Substitutions in an antibody Fv designed against a DUF6794 protein

The target is a DUF6794 domain-containing protein from Candidatus Accumulibacter.

Target sequence: MKQKQWPATIDEAVGVVIATLSEEDKATISAMAESELIGLHMGLGAWIRNNLGLWSGNRSLLESTGAPNADDASMVIVEAVWERLREMVPKVH

Starting Fv, with each chain numbered sequentially: VH: QVQLVQSGAEVKKPGSSVKVSCKASGGNFETDPYHWVRQAPGQGLEWIGRIFPLLDTINYNQKFKGRATITADKSTSTAYMELSSLRSEDTAVYYCAREVFRLKESHSYWGQGTLVTVSS VL: QIQLTQSPSSLSASVGDRVTITCSASSSVENIYWYQQKPGKAPKAWIYYTSNLYSGVPSRFSGSGSGTDYTLTISSLQPEDFATYYCQQQYEGSWTFGGGTKVEIK

Computed backbone of the complex, before any changes:
């Protein structure tokens, strides 16, 4: 039987994360300045590390981030989520 | 509002199996992990395992691997834990716990518990 | 697998006392969570990420620590604080609980 597995790439991980976020949290993230993203290290960052296998099991995702450890890799993914959500926000001309 | 309602108490004979259900309401069922934890009378909390329905990933405490089966039914928003080859030491209250993610924290919400008594 | 050892396993204290409970991990962990449980009830989430109180938790509770050594402190014990407290660690979605510390009225 085929089962879903951890995402193997940043783009796949971003898709998983966005699927788990509430609309309120998406709005909050998209409104953050880049310098504020470190404040998510213990929240969203920890969720990514623990649920997407960055501590030991998901070497493909870790390698795709180019980061040396789970802490840095999770923040690469957090930044990618932030960028994707900002692209999704409607703009006024 | 997040709520978890578990199936009722059960009395089982040694060697049989039990399947406990945990119906979730509120939020999105498949995007939250569901944990199973038991507590024998007068004892501490013992983690059995968890399922993350979105990714279909399942983790077991090695102690229960081979006896515990954790599943989820997305269509009914219900998580299940089945424990086979029951022994008297499996007598415990079995809890399900839902890990609800918020941006800067995660919170666990617990069911009311299901007493499983194994006696001959 | 990480083991969590709580100390003491039980204690007796009076209303108004300062109470300190320790949780020692067999190897370094990122964070510790704390739960409060009263008899006949499910555990309640109490402290997350070592030192953050969940909403509704009184400010007399605090958590601290790093590496292998963590503490939960009640600055001035109240009647409603008599319960069993568990520390917990999470790793790759797996949970580990300490053995619990029962806080009883003296």
């Amino acid at each position: 039987m085929k089962q879903k597995q951890w995402p193997a790439t940043i783009d796949e991980a971003v898709g998983v994360v966005i699927a788990t976020l509430s609309e309120e949290d998406k709005a909050t993230i998209s409104a953050m300045a880049e310098s504020e993203l470190i404040g998510l290290h213990m929240g969203l960052g920890a969720w990514i590390r623990n649920n997407l296998g960055l501590w030991s099991g998901n070497r493909s995702l870790l390698e795709s981030t180019g980061a040396p450890n789970a802490d840095d890799a999770s923040m690469v993914i957090v930044e990618a989520v932030w960028e994707r959500l900002r692209e999704m926000v409607p703009k006024v001309h | 509002q997040v709520q978890l309602v578990q199936s009722g108490a059960e009395v089982k004979k040694p060697g049989s199996s039990v399947k406990v259900s945990c119906k979730a309401s509120g939020g999105n069922f498949e995007t939250d992990p569901y944990h199973w934890v038991r507590q024998a009378p007068g004892q501490g909390l013992e983690w059995i395992g968890r399922i993350f329905p979105l990714l279909d990933t399942i983790n077991y405490n090695q102690k229960f691997k081979g006896r515990a089966t954790i599943t989820a039914d997305k269509s009914t928003s219900t998580a299940y834990m089945e424990l086979s080859s029951l022994r008297s030491e499996d007598t415990a209250v079995y809890y399900c716990a839902r890990e609800v993610f918020r941006l800067k924290e995660s919170h666990s919400y617990w069911g009311q518990g299901t007493l499983v008594t194994v006696s001959s | 697998q990480i083991q969590l050892t709580q100390s003491p396993s039980s204690l007796s204290a009076s209303v108004g006392d300062r109470v300190t409970i320790t949780c020692s991990a067999s190897s370094s962990v990122e964070n510790i969570y704390w739960y409060q449980q009263k008899p006949g009830k499910a555990p309640k989430a109490w402290i997350y990420y070592t030192s953050n109180l969940y909403s509704g938790v009184p400010s007399r509770f605090s958590g601290s620590g790093s590496g292998t050594d963590y503490t939960l402190t009640i600055s001035s014990l109240q009647p409603e604080d008599f319960a069993t407290y568990y520390c917990q660690q999470q790793y790759e979605g797996s949970w580990t609980f300490g053995g619990g510390t029962k806080v009883e009225i003296k």

All structures and effects on binding are computational predictions, not measurements.

Variant 1. Light-chain Q90→E is predicted to be helpful. This CDR-L3 glutamine only grazes target N50, whereas glutamate packs against it. The two side chains are similar in size, so the gain may come from the carboxylate being a better partner for the asparagine amide. Light-chain E90 enters the baseline.

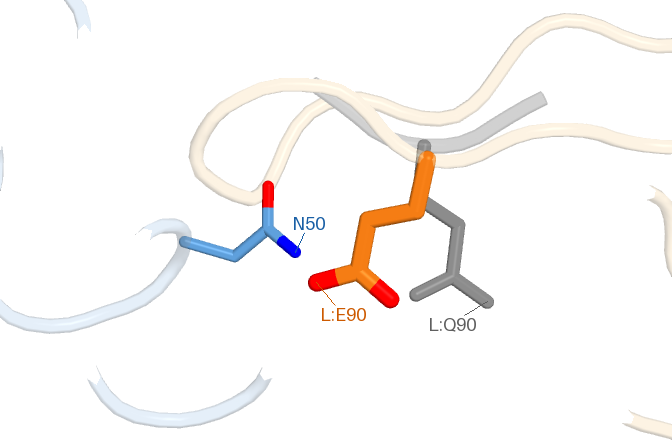
Light-chain Q90→E beside target N50, with the old side chain gray, the new one orange and the target blue. In every panel, a dashed line is a polar contact in that particular model; the discussion ignores those that don't recur across predictions.

Variant 2. Light-chain E92→Y leaves computed binding about level. The CDR-L3 glutamate hydrogen-bonds to target N50, W55 and S56, while tyrosine keeps only the packing on W55. The pose shifts, and new contacts, including a backbone hydrogen bond from heavy-chain T31 to target W47, may offset the losses. The baseline is unchanged.

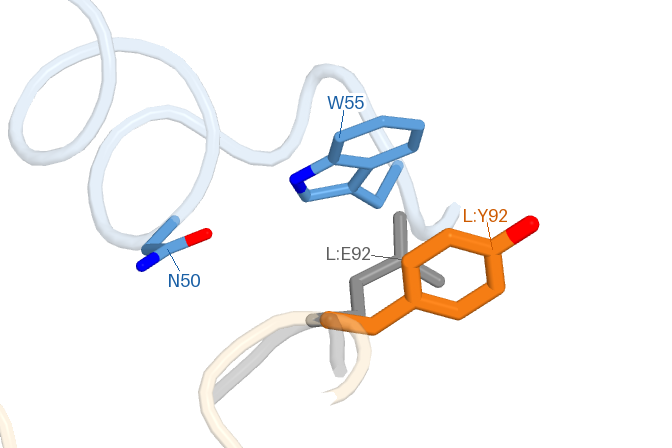
Light-chain E92→Y near target N50 and W55, with the old binder overlaid on the new pose.

Variant 3. With heavy-chain L55→S and N59→D and light-chain Y91→V, computed binding goes down. In CDR-H2, position 55 trades target V16 for W6, and position 59 has no stable contact before or after. In CDR-L3, valine loses the tyrosine's packing on target W55, and the pose shifts. Reduced hydrophobic contact is a plausible cause, though no single substitution can be blamed. None is kept.

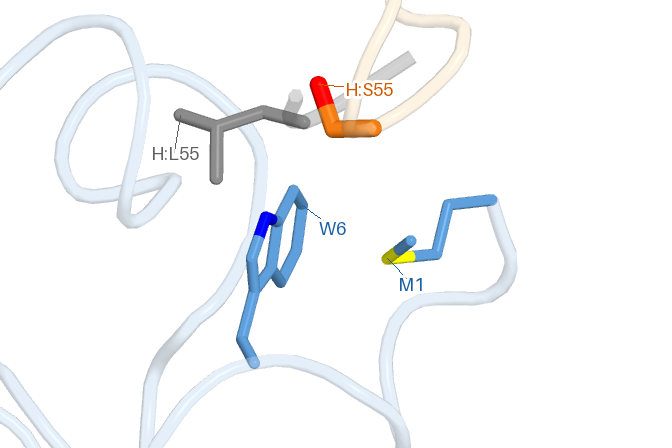
Heavy-chain L55→S near target M1 and W6, with the old binder overlaid on the new pose.

Variant 4. Heavy-chain T57→V and I58→T with light-chain E30→D are predicted to be harmful and are dropped. Heavy-chain V57 packs against target W6, but position 58 loses its backbone hydrogen bond to target K2. In CDR-L1, aspartate gives up the salt bridge to target R49 and the contact with M42 while staying near the like-charged target D71. The shorter acid may thus retain a repulsion without the attraction that balances it.

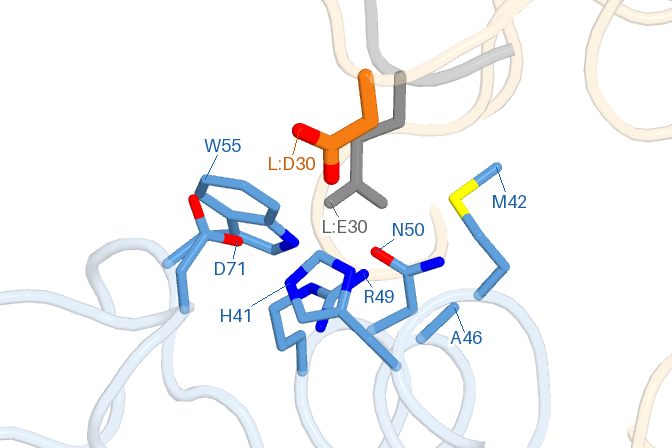
Light-chain E30→D among target M42, R49, W55 and D71.

Variant 5. Computed binding goes down sharply with heavy-chain L55→H and I58→Y. Histidine leaves target V16 and hydrogen-bonds to W6 and the N51 backbone, while position 58 loses its bond to target K2. In the shifted pose, heavy-chain T31 and F52 part from target T20 and W47, respectively. The new polar contacts apparently do not repay the lost packing, and the baseline stands.

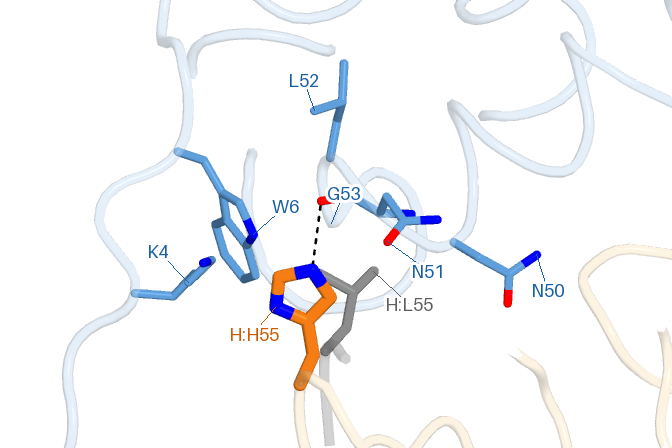
Heavy-chain L55→H near target W6 and N51, with the old binder overlaid on the new pose.

Variant 6. Heavy-chain F101→I is predicted to be harmful. The CDR-H3 phenylalanine spans target L21, G43, L44 and W47, of which isoleucine reaches only W47. Heavy-chain L103 also loses its packing on target L44. A smaller, branched side chain seems unable to cover this broad nonpolar patch, and phenylalanine stays.

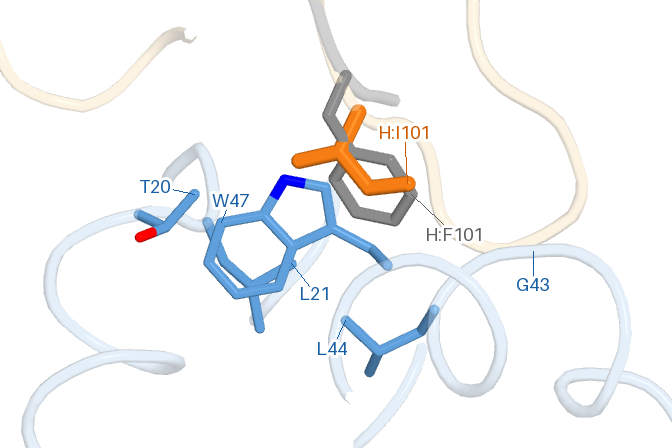
Heavy-chain F101→I against target L21, G43, L44 and W47.

Variant 7. Together, heavy-chain I58→Y and R102→L are predicted to be harmless, but they are not adopted. Position 58 again loses its backbone bond to target K2, and CDR-H3 position 102 exchanges a marginal contact with target D25 for equally faint ones with G43 and L44. Tolerance of the tyrosine here suggests that the large drop in variant 5 involves the histidine, alone or in combination.

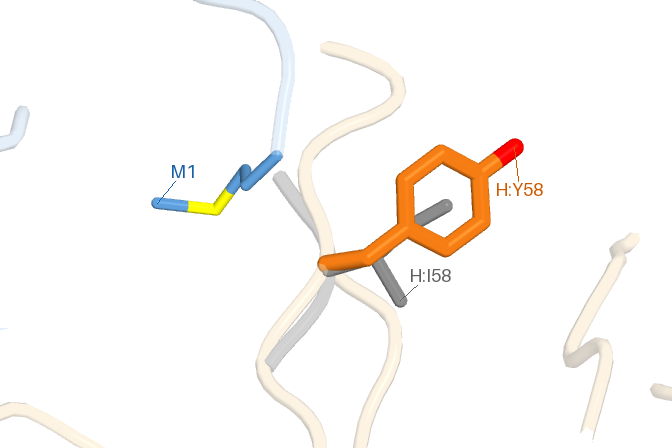
Heavy-chain I58→Y near target M1, with the old binder overlaid on the new pose.

Variant 8. Heavy-chain K104→R with light-chain Y54→Q and E90→Q makes little difference to computed binding. Arginine rests on target L40 as lysine does, and light-chain position 54 has no lasting contact in either form. Light-chain Q90 loosens the contact with target N50, undoing variant 1, and the contacts do not explain why no cost appears. The baseline keeps light-chain E90.

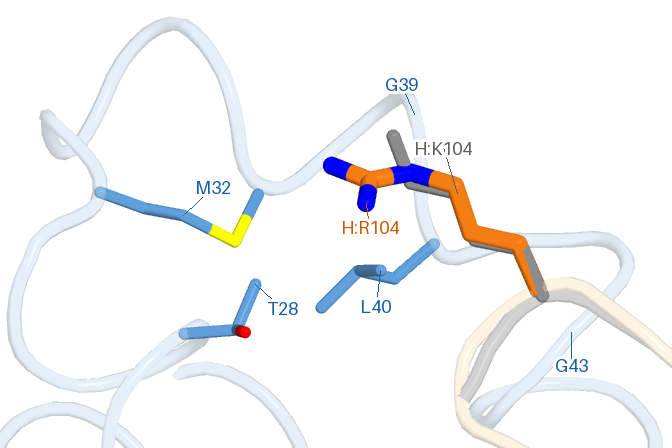
Heavy-chain K104→R near target T28, L40 and G43.

Variant 9. Heavy-chain F52→L is predicted to be harmless. Leucine packs against target W47 and N51 just as the CDR-H2 phenylalanine does, suggesting that a bulky nonpolar group can serve without being aromatic. Nearby contacts rearrange: heavy-chain L54 gains target W47, while heavy-chain F101 exchanges target G43 and L44 for A46. The baseline retains phenylalanine.

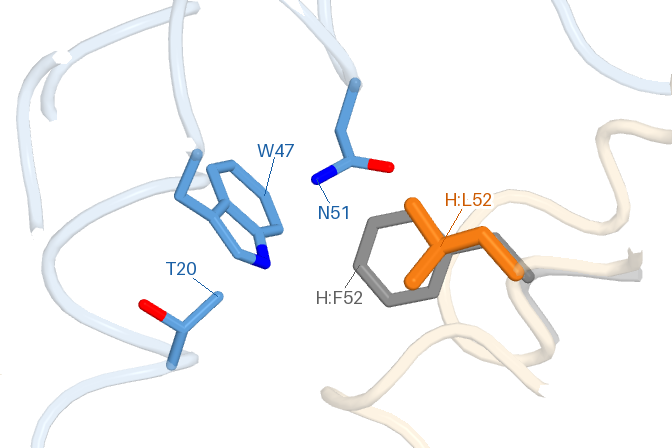
Heavy-chain F52→L beside target T20, W47 and N51.

Variant 10. Heavy-chain L103→D is predicted to be very harmful and is discarded. This CDR-H3 leucine lies among the target's helical residues D25, T28, I29, L40 and L44, with its backbone hydrogen-bonded to D25 and L44. The variant yields no reliable model of the complex, so its contacts are unknown. A carboxylate is probably costly to bury in a largely hydrophobic site next to another acid.

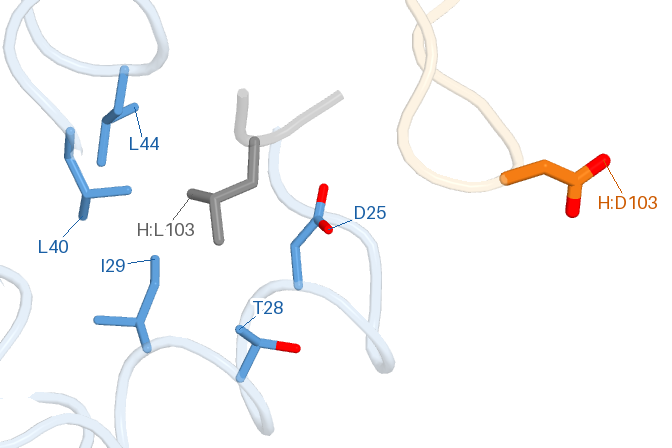
Heavy-chain L103→D placed on the earlier pose, among target D25, T28, I29, L40 and L44.

Variant 11. With heavy-chain P33→I and T57→L, computed binding goes up. Isoleucine in CDR-H1 brushes target W47 as well as N51, and leucine in CDR-H2 turns glancing contacts with target Q5 and W6 into packing. Added nonpolar contact may outweigh the loss of hydrogen bonds to the target backbone at M42 and L44, although the two contributions cannot be separated. Both substitutions join the baseline.

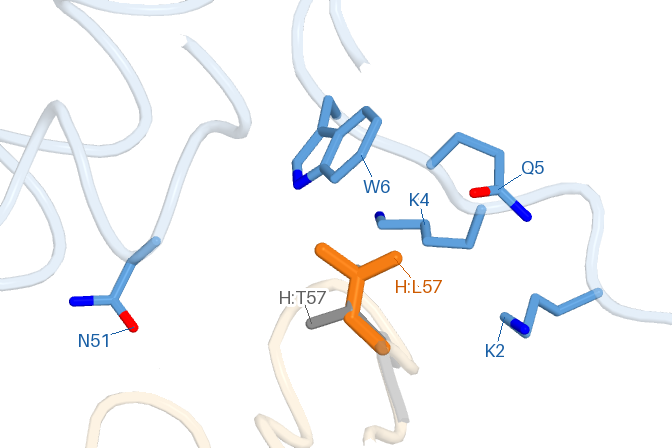
Heavy-chain T57→L beside target K4, Q5 and W6.

Variant 12. Computed binding holds steady with heavy-chain L57→R and R102→Q. Arginine at position 57 keeps target W6 but loses Q5, and heavy-chain L55 picks up target P7. Position 102 is only at the fringe of target D25 in either form. Both sites appear tolerant in this setting, and neither substitution is carried forward.

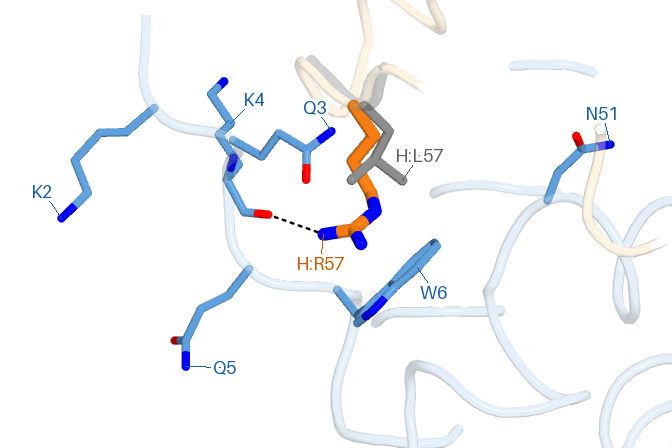
Heavy-chain L57→R beside target K4, Q5 and W6.

Variant 13. Heavy-chain L57→T with light-chain N31→Q and E92→D is predicted to be helpful and becomes the baseline. The restored threonine packs against target W6, and glutamine in CDR-L1 keeps the contact with target M42. Aspartate retains hydrogen bonds to target N50 and S56, though not the one to the S56 backbone. Elsewhere, heavy-chain I33 settles onto target N51 and heavy-chain R102 hydrogen-bonds to target S22, while heavy-chain L103 leaves target L40. The substituted residues gain no partners, so the benefit may be indirect.

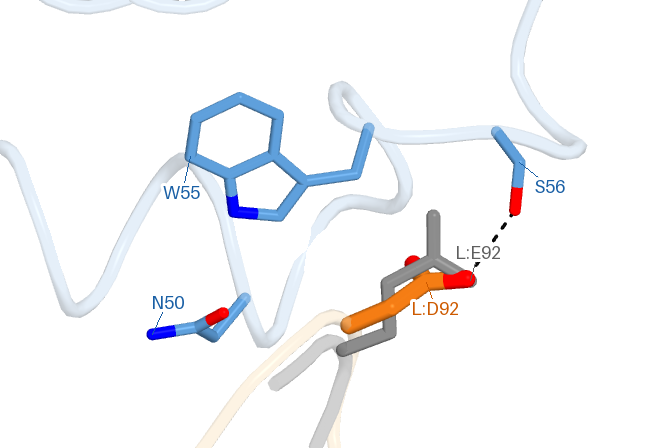
Light-chain E92→D beside target N50, W55 and S56.

Variant 14. Heavy-chain T31→V is predicted to be harmless. Threonine and valine have nearly the same shape, and both sit against target T20 from CDR-H1. This contact therefore seems to depend on fit more than on the hydroxyl group. Threonine remains in the baseline.

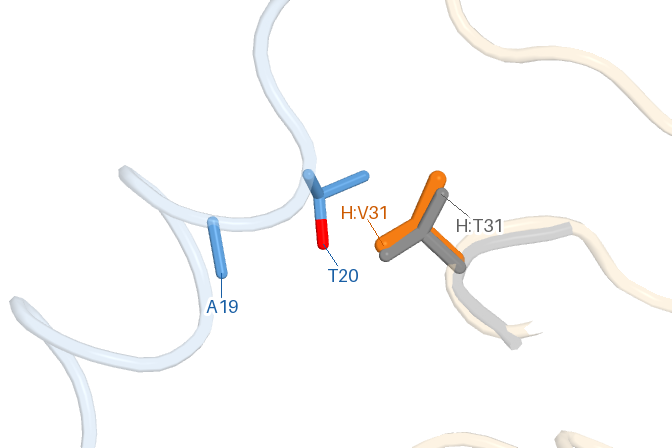
Heavy-chain T31→V beside target A19 and T20.

Variant 15. Computed binding goes down with heavy-chain F52→Y and F101→W. Tyrosine keeps target W47 and adds a hydrogen bond to T20, but loses N51. Tryptophan covers target G43, A46 and W47 while giving up L21 and L44, and neighbouring heavy-chain R102 detaches from target S22. The enlarged aromatics may fit less well around target W47, despite contacts regained elsewhere. Both phenylalanines stay.

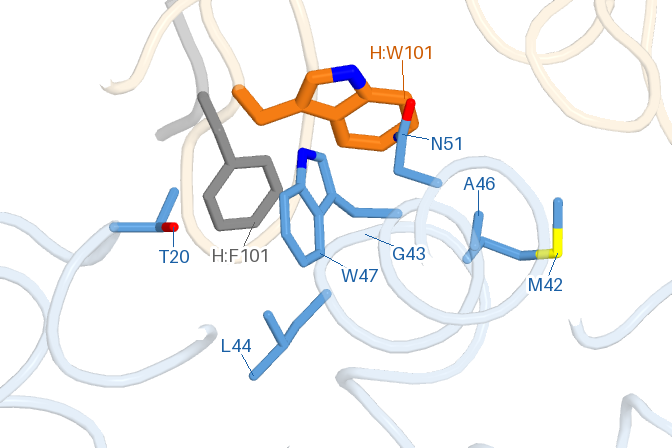
Heavy-chain F101→W among target G43, L44, A46 and W47.

Variant 16. The pair heavy-chain I33→Y and F52→N is predicted to be strongly harmful and is not kept. Tyrosine packs against target W47 and N51 and hydrogen-bonds to the latter, but asparagine holds neither of the phenylalanine's contacts with those residues. Heavy-chain T57 and F101 also lose target W6 and L21, respectively. Loss of nonpolar bulk at position 52 is a likely contributor, though the tyrosine may share responsibility.

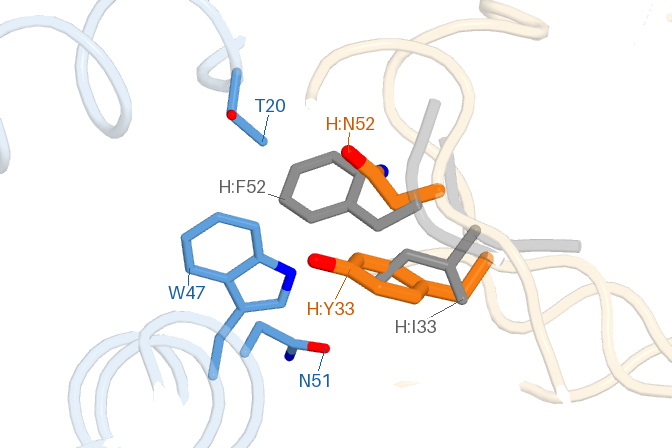
Heavy-chain I33→Y and F52→N near target T20, W47 and N51.

Variant 17. With heavy-chain R50→S, F101→I and L103→D, computed binding goes down steeply. In the baseline, the arginine hydrogen-bonds to target N51, the phenylalanine covers the patch around target W47, and the leucine meets target D25, T28 and I29. The variant cannot be placed on the target with confidence. Both CDR-H3 substitutions are unfavorable alone, so the serine's effect remains unknown. The baseline is retained.

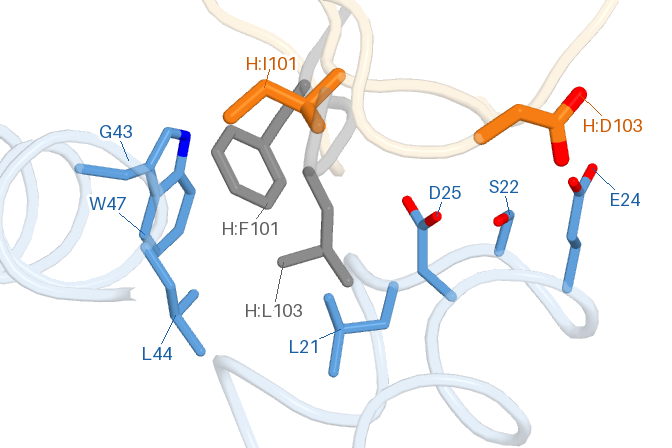
Heavy-chain F101→I and L103→D placed on the earlier pose, near target L21, D25, L44 and W47.

Variant 18. Heavy-chain F52→T and I58→T are predicted to be very harmful and are set aside. Threonine at position 52 loses target W47 and only skims N51, while position 58 has no stable contact before or after. Heavy-chain I33 and T57 also come away from target N51 and W6, respectively. As in variant 16, a small polar residue at position 52 seems inadequate, although I58→T also appears in the unfavorable variant 4 and may contribute.

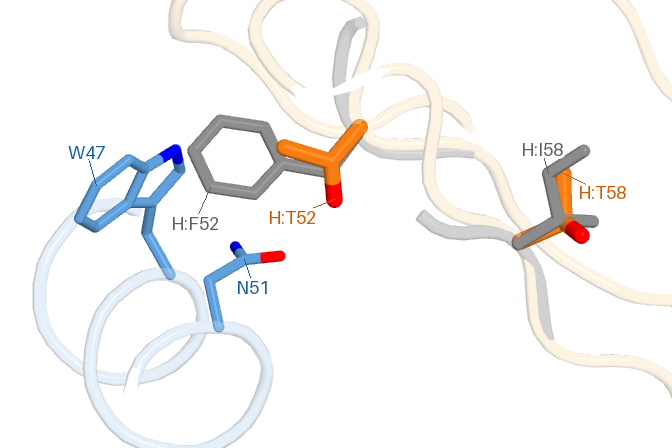
Heavy-chain F52→T and I58→T near target W47 and N51, with the old binder overlaid on the new pose.

Variant 13 is the best design of the series, with a confidently modelled interface and predicted binding far better than that of the starting Fv. It differs from the start by heavy-chain P33→I and light-chain N31→Q, Q90→E and E92→D.

Final Fv: VH: QVQLVQSGAEVKKPGSSVKVSCKASGGNFETDIYHWVRQAPGQGLEWIGRIFPLLDTINYNQKFKGRATITADKSTSTAYMELSSLRSEDTAVYYCAREVFRLKESHSYWGQGTLVTVSS VL: QIQLTQSPSSLSASVGDRVTITCSASSSVEQIYWYQQKPGKAPKAWIYYTSNLYSGVPSRFSGSGSGTDYTLTISSLQPEDFATYYCQQEYDGSWTFGGGTKVEIK

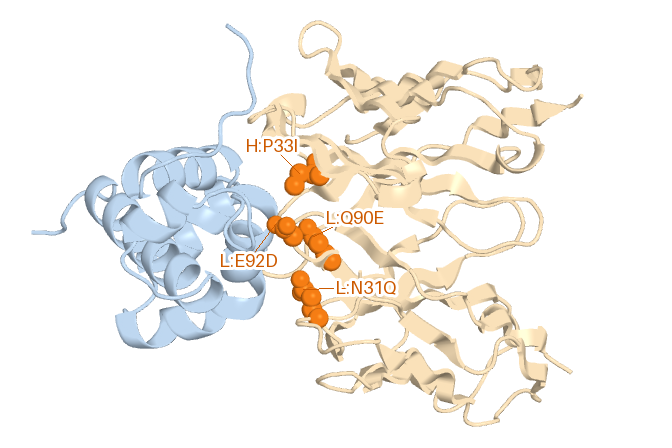
The final complex, with the target pale blue, the binder pale orange and side chains that differ from the start as orange spheres.

Against this target, the predictions favor a hydrophobic centre supplied by the heavy chain. Heavy-chain F101 covers target L21, G43, L44 and W47, and heavy-chain L103 lies against target T28 and I29 with its backbone bonded to D25. Heavy-chain position 52 calls for a bulky nonpolar residue, phenylalanine or leucine, on target W47 and N51. Beside these, heavy-chain I33 and L55 contact target N51 and V16, respectively, although neither position is varied alone.

On the light chain, the predictions favor well-placed acidic residues: E90 against target N50, D92 hydrogen-bonded to target S56, and E30 long enough to reach target R49. Light-chain Y91 adds aromatic packing on target W55, and light-chain Q31 rests on target M42. Of these preferences, only that for E90 comes from a single substitution. Heavy-chain positions 31, 57, 102 and 104 appear more permissive.

The changes to avoid, as modelled, are an acid at heavy-chain position 103, a smaller branched residue at 101 and, probably, a small polar residue at 52. Variants that enlarge both central phenylalanines or put a polar residue at heavy-chain position 55 also fare worse. In several variants, new hydrogen bonds fail to rescue computed binding once the hydrophobic packing around target W47 is disturbed.